Researcher: A phenylalanine sits on a strand of this site, with arginines and an isoleucine for company. The target is UPF0235 protein DD706_18810 from Nitrospirota, possibly just one domain of it, and the design is a helical minibinder of 66 residues.

Target: MELARCVIERLEGIEIRIFIQPRASKTEMVGLHGEALKIRIASPPVDGQANAELCRYLARHVGVPQQCVQLISGFSSRQKRVFITGKTLAEIGAVLSKSPSLKNPEHPRGK

Starting binder: MSEEDEILDNLTPEEELIYAEYIRAGIRLSALYQKKNRSAATRRRIRRIRREMDRLFQELIRLKRQ

Co-folded model of the target and the binder:
């Protein structure tokens, strides 16, 4: 899995390219969409709620305070950039590699 | 592709320093939004930090145009 395509190392932390799919039944990482991490978002179609849910989800998954997750671009777009402080590239990569939908995209497991 | 993506994809070292300041200001702003009660002083700090972040991002845009 080429998770490095969606991650950019910066001076203050790690930036992640995100593609969201709103109006989902639950929030979950579902793989790559081009050079972005695709995340389904459990959010009603109300301004700003998808952005808040995305940041909350990432903070919880990565293990940082919510203030350490910042939406940088794509506030009204499905293509977004999120900045994360407080974790290294290796730590974030380990968290992303634990997602079941990202472990084996070429041989998906039957339910 | 968004205008923000074009600005952020190819940062020079000078621009990286400005972006780092933008990120630090965003962390301070997020911490203020976490407060349960927002006094007039807190709301004034929020407005000041938002103006600072706008100024920093406009500086990134200006540098890209040079």
């Amino acid at each position: 899995m080429e998770l490095a395509r969606c991650v950019i190392e910066r001076l203050e932390g790690i930036e992640i390219r995100i593609f969201i799919q709103p109006r989902a039944s639950k929030t979950e990482m579902v793989g790559l969409h081009g050079e972005a991490l695709k995340i389904r978002i459990a959010s009603p179609p109300v301004d700003g709620q998808a952005n808040a849910e995305l940041c909350r989800y990432l903070a919880r998954h990565v293990g940082v305070p919510q203030q350490c997750v910042q939406l940088i671009s794509g506030f009204s777009s499905r293509q977004k950039r999120v900045f994360i402080t407080g974790k290294t590239l290796a730590e974030i990569g380990a968290v992303l590699s634990k997602s079941p939908s990202l472990k084996n995209p070429e041989h998906p497991r039957g339910k | 592709m968004s205008e923000e993506d074009e600005i952020l994809d190819n940062l020079t070292p000078e621009e990286e320093l400005i972006y780092a300041e933008y990120i630090r200001a965003g962390i301070r702003l997020s911490a203020l939004y976490q407060k349960k009660n927002r006094s007039a002083a807190t709301r004034r700090r929020i407005r000041r930090i938002r103006r600072e972040m706008d100024r920093l991002f406009q500086e990134l845009i200006r540098l890209k145009r040079q």

Modeller: All the structures and outcomes here are computed, with no experiment behind them. Each variant is compared with the parent sequence, meaning the best design so far.

Researcher: Is there any binding benefit from L11A in the binder?

Modeller: None, it's a predicted liability. This loop leucine only grazes target R10, yet with alanine the binder has no reliable placement. So faint a contact doesn't explain the loss, though the leucine may support the loop itself.

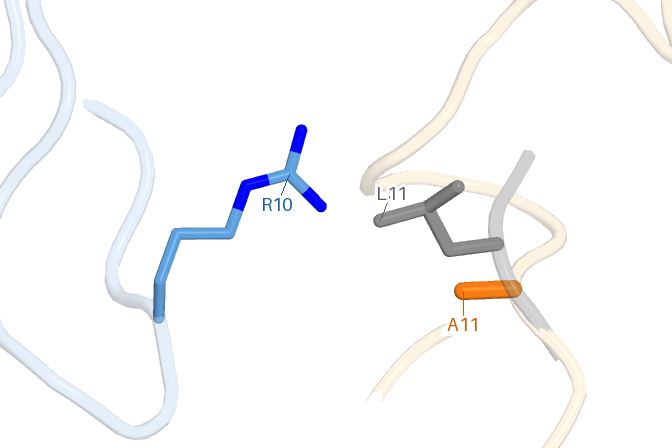
L11A is overlaid on the earlier pose beside target R10, with the old side chain gray, the new one orange and target residues blue. The close-ups each come from a single predicted structure, whose polar contacts are dashed; only those that persist from model to model count as bonds in the text.

Researcher: Does L11M+L17S cost us anything?

Modeller: Yes, predicted binding drops. Binder L17, in helix 2, just brushes target L11, and the new complex is uncertain. Methionine stays hydrophobic while serine is small and polar, but their effects can't be separated.

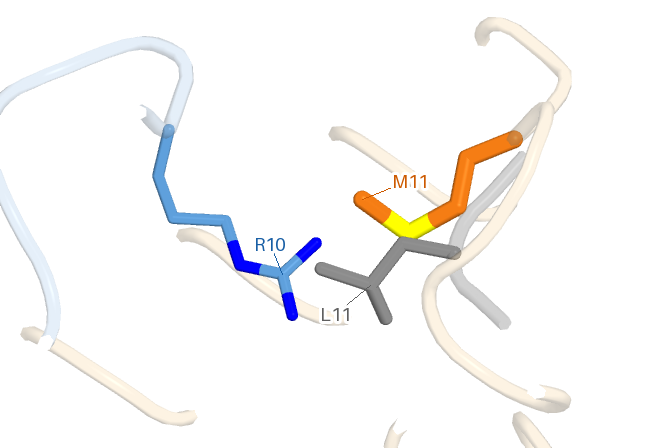
L11M is shown near target R10.

Researcher: Does D5L+Y19R do anything to binding?

Modeller: It weakens it in the model, leaving no trustworthy pose. Binder D5, in helix 1, forms a salt bridge with target R81, which leucine cannot do. Binder Y19, in helix 2, lies against target R10 and F83 and hydrogen-bonds to E15. Arginine there would put like charge near R10. Either replacement could be responsible.

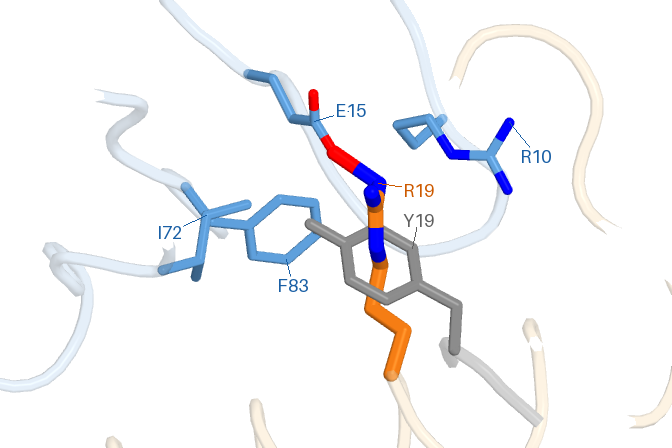
Y19R is shown with target R10, E15, I72 and F83.

Researcher: Any benefit from Y19D alone?

Modeller: No, it's predicted to hurt, and the docking becomes unclear. Aspartate might suit target R10, but it could repel E15 and offers little packing surface. The tyrosine ring probably matters more here than either charge.

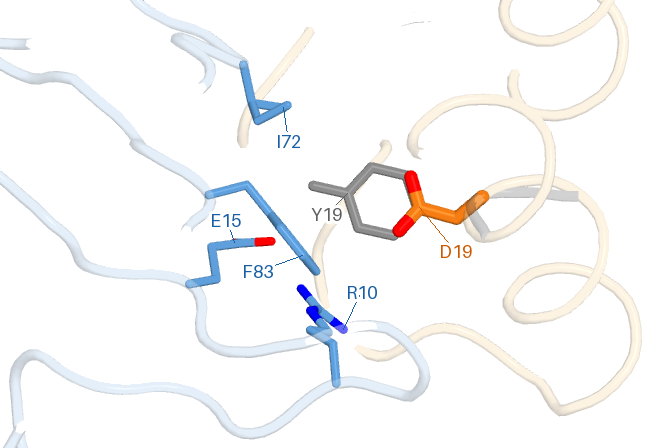
Y19D is overlaid on the earlier pose among target R10, E15, I72 and F83.

Researcher: Is there a cost to E16Y?

Modeller: Yes, computed binding falls. Binder E16, in helix 2, pairs with target R10, and the tyrosine variant finds no dependable pose. Losing the charge or adding a bulky ring could account for that.

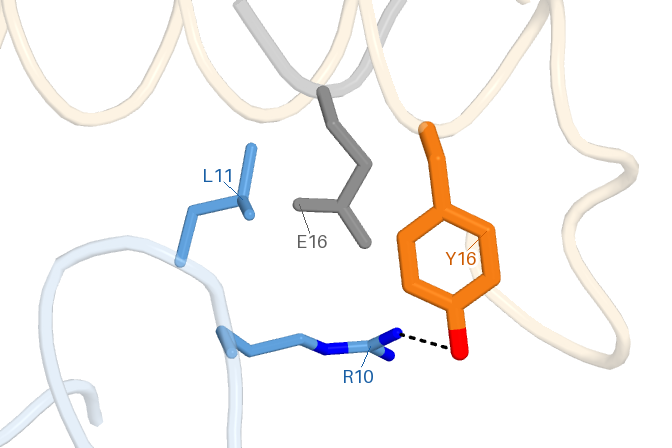
E16Y is shown beside target R10 and L11.

Researcher: Does D5E+L8D affect binding at all?

Modeller: Yes, it's expected to weaken it, and no convincing complex emerges. Binder L8, in helix 1, rests on target R81 while its backbone hydrogen-bonds to R10. Aspartate gives up that nonpolar surface, and glutamate lengthens the acid that pairs with R81. Nearby arginines apparently don't guarantee a welcome for more negative charge, though neither replacement is isolated.

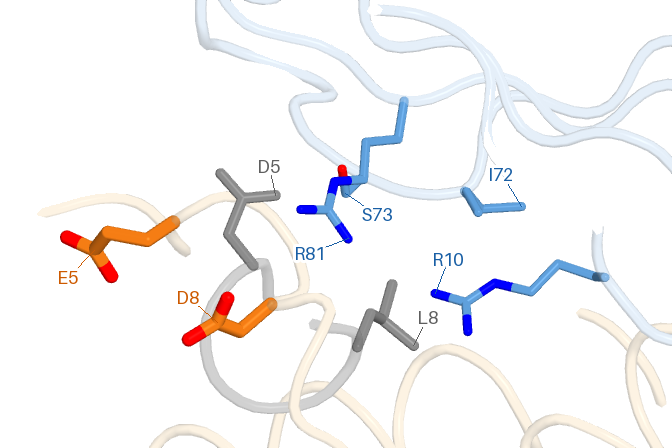
D5E+L8D is shown with target R10, I72, S73 and R81.

Researcher: Do we get any benefit from A20Y?

Modeller: None, the prediction is worse. Binder A20, in helix 2, sits against target E12, and with tyrosine the placement is in doubt. The ring may be too large for that spot.

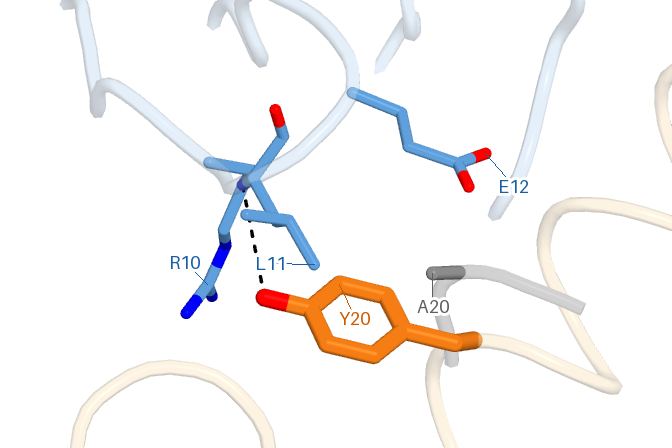
A20Y is shown beside target R10, L11 and E12.

Researcher: Does I23M+A31S cost us any binding?

Modeller: Yes, some is lost in the model, along with any clear pose. Both are in helix 2, where I23 packs against target I72 and F83 and A31 just reaches Q67. Flexible methionine may fit that hydrophobic patch less well than branched isoleucine, but the serine could also contribute.

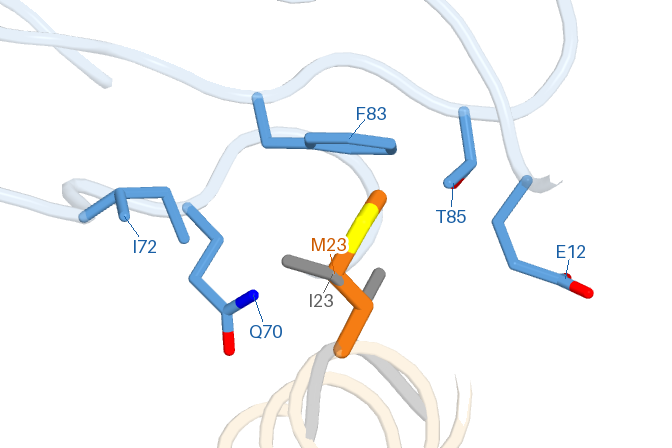
I23M is overlaid on the earlier pose among target E12, Q70, I72, F83 and T85.

Researcher: Does D9E+A31G do anything to binding?

Modeller: Yes, it strengthens predicted binding and becomes the parent sequence. Binder D9, in the loop, bridged target R17 and R81, yet neither E9 nor G31 holds a consistent contact. Instead the binder shifts. Its E4 gains a salt bridge with target R81, D5 gains one with R17, and I23 packs against R10, while the L8 backbone loses its bond to R10. The new seating may explain the gain, but neither replacement can claim it alone.

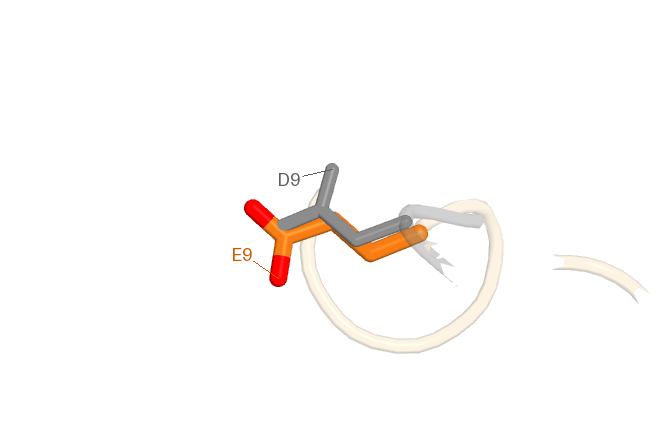
D9E is shown with the old binder overlaid on the new pose, with no target residue near enough to draw.

Researcher: Any binding benefit from L8T?

Modeller: Yes, a predicted benefit, and it's carried forward. Leucine only packed against target R81, whereas threonine hydrogen-bonds to it and recovers the backbone bond to R10. The backbone of binder E4 also bonds to R81. A small, uncharged side chain with a hydroxyl seems well suited to these arginines.

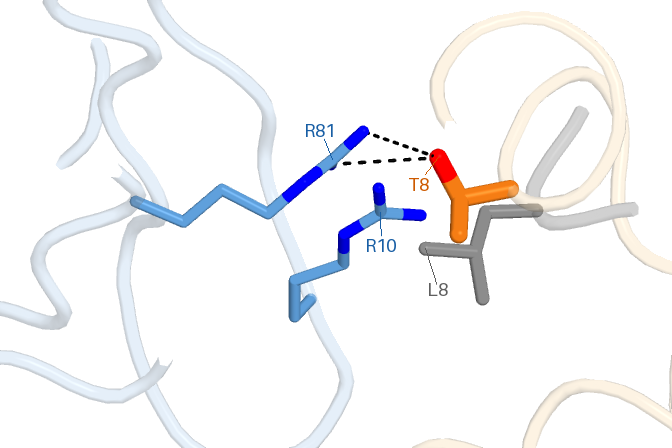
L8T is shown with target R10 and R81.

Researcher: Does I27L cost us anything?

Modeller: Yes, a large loss is predicted. In helix 2, both isoleucine and leucine pack against target Q70 and F83, so the contacts don't explain it. The two are isomers, which suggests that the position of the branch matters.

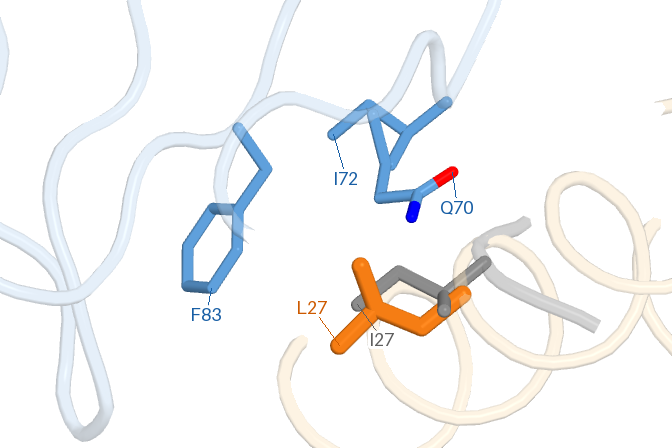
I27L is shown against target Q70, I72 and F83.

Researcher: Does M53H change binding at all?

Modeller: Yes, modelled binding strengthens, and this is the new parent sequence. The methionine in helix 3 hardly reached target I72. Histidine hydrogen-bonds to the I72 backbone and packs against S73. Its ring nitrogens can pair with a strand's free backbone groups, which plausibly gives helix 3 a foothold.

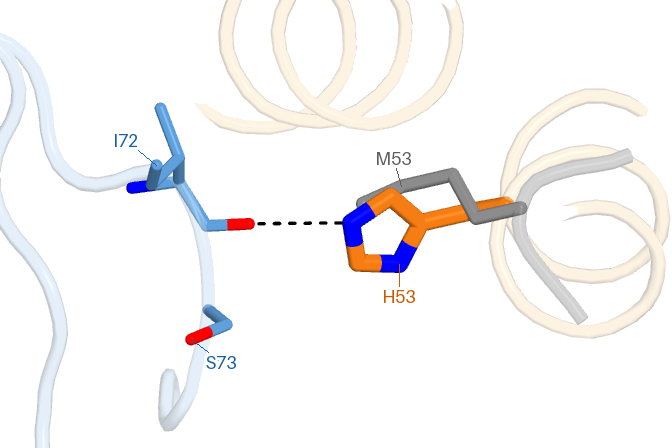
M53H is shown beside target I72 and S73.

Researcher: Is there any benefit from G26K+I27F?

Modeller: None, it's a severe predicted liability. Binder G26, in helix 2, only skims target L71, I72 and F75. Lysine there presses on I72, and F27 extends beyond Q70 and F83 to Q67, C68 and T85. The pose moves, so binder E16 pairs with target R10 and A20 meets L11 and E12, but the E4–R81 and D5–R17 links disappear. The added bulk may lever helix 1 out of place, though either replacement could be the cause.

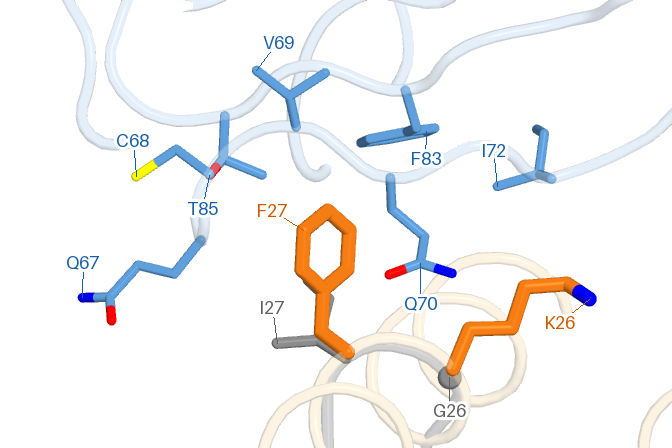
G26K+I27F is shown with the old binder overlaid on the new pose, near target Q67, C68, Q70, I72, F83 and T85.

Researcher: Do we lose anything with E4Q?

Modeller: No, predicted binding holds about level, so the parent sequence stays. This helix 1 residue bonds to target R81 through its backbone, and glutamine does the same. Its charge appears dispensable.

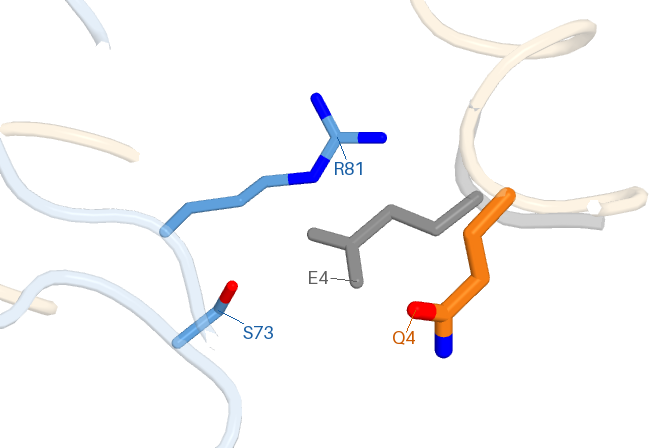
E4Q is shown near target S73 and R81.

Researcher: Does S30Y do anything to binding?

Modeller: Not really, it's computed as about neutral and isn't kept. Binder S30, in helix 2, hydrogen-bonds to target Q70 and touches F75. Tyrosine loses that bond but packs against C55, Q70, L71 and F75. The wider packing may simply offset the loss.

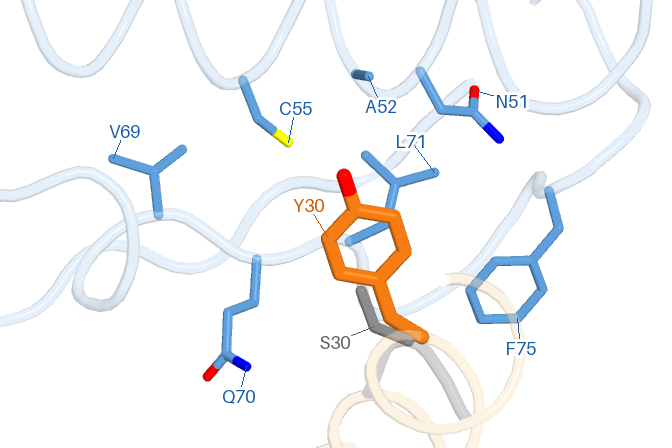
S30Y is shown among target residues including C55, Q70, L71 and F75.

Researcher: Any benefit from S2T+Q34T?

Modeller: No real benefit or harm is predicted, so the parent sequence stands. Binder S2, in the opening loop, grazes target Q79, and Q34, in helix 2, grazes Q70. Neither threonine keeps a lasting contact, as might be expected at the rim of an interface.

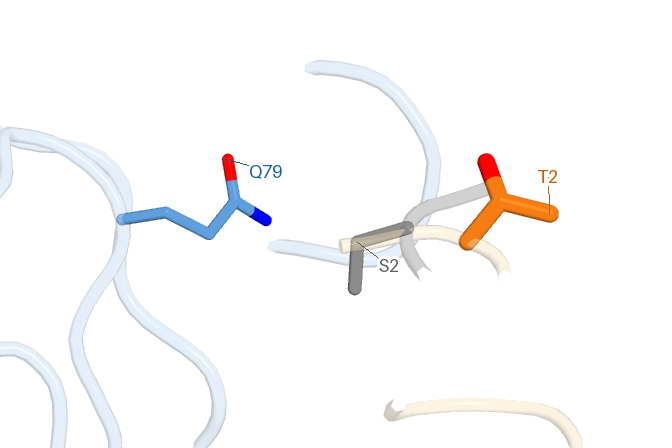
S2T is shown near target Q79.

Researcher: Does G26M cost us anything?

Modeller: Yes, predicted binding falls sharply, and the model can't place the binder with confidence. Glycine has no side chain, which probably lets helix 2 lie close to target L71, I72 and F75. Even a hydrophobic replacement seems to get in the way, consistent with the variant that carried lysine here.

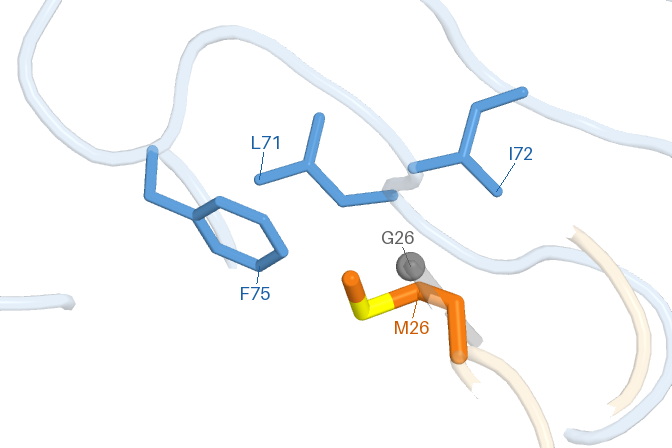
G26M is shown against target L71, I72 and F75.

Researcher: Which design comes out best overall?

Modeller: The one carrying L8T+D9E+A31G+M53H. Its predicted binding is far better than the starting design's, and its interface is modelled with confidence.

Final binder: MSEEDEITENLTPEEELIYAEYIRAGIRLSGLYQKKNRSAATRRRIRRIRREHDRLFQELIRLKRQ

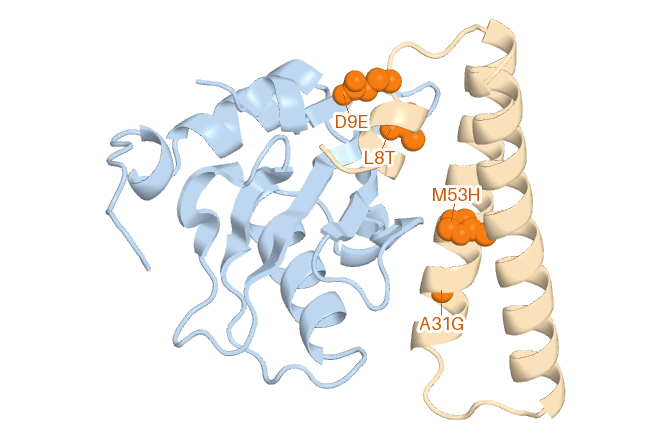
The whole final complex is shown with the target pale blue, the binder pale orange and the changed side chains as orange spheres.

Researcher: So what does this target want from a binder?

Modeller: The predictions favor acidic and hydrogen-bonding partners for its arginines. Binder D5 pairs with target R17 and R81, T8 bonds to R10 and R81, and the E4 backbone also holds R81. In the final model, binder E9 reaches target R17, although it lies near the like-charged E35. Binder R24 pairs with target E12.

They also favor closely fitted packing along helix 2. That means a tyrosine at binder 19 against target R10 and E15, isoleucine at 23 against R10, I72 and F83, isoleucine at 27 against Q70 and F83, and glycine at 26. Binder L29, S30 and Y33 cover target F75, while a histidine at 53 bonds to the I72 backbone.

The things to avoid are bulk at binder 26 and reshaping I27, which go with the largest predicted losses. In the starting design, the model also disfavors trimming L11, putting a charged residue at 19, or placing tyrosine at 16 or 20. Binder positions 2, 4, 30 and 34 look more forgiving, though the replacements tried there bring no clear predicted gain.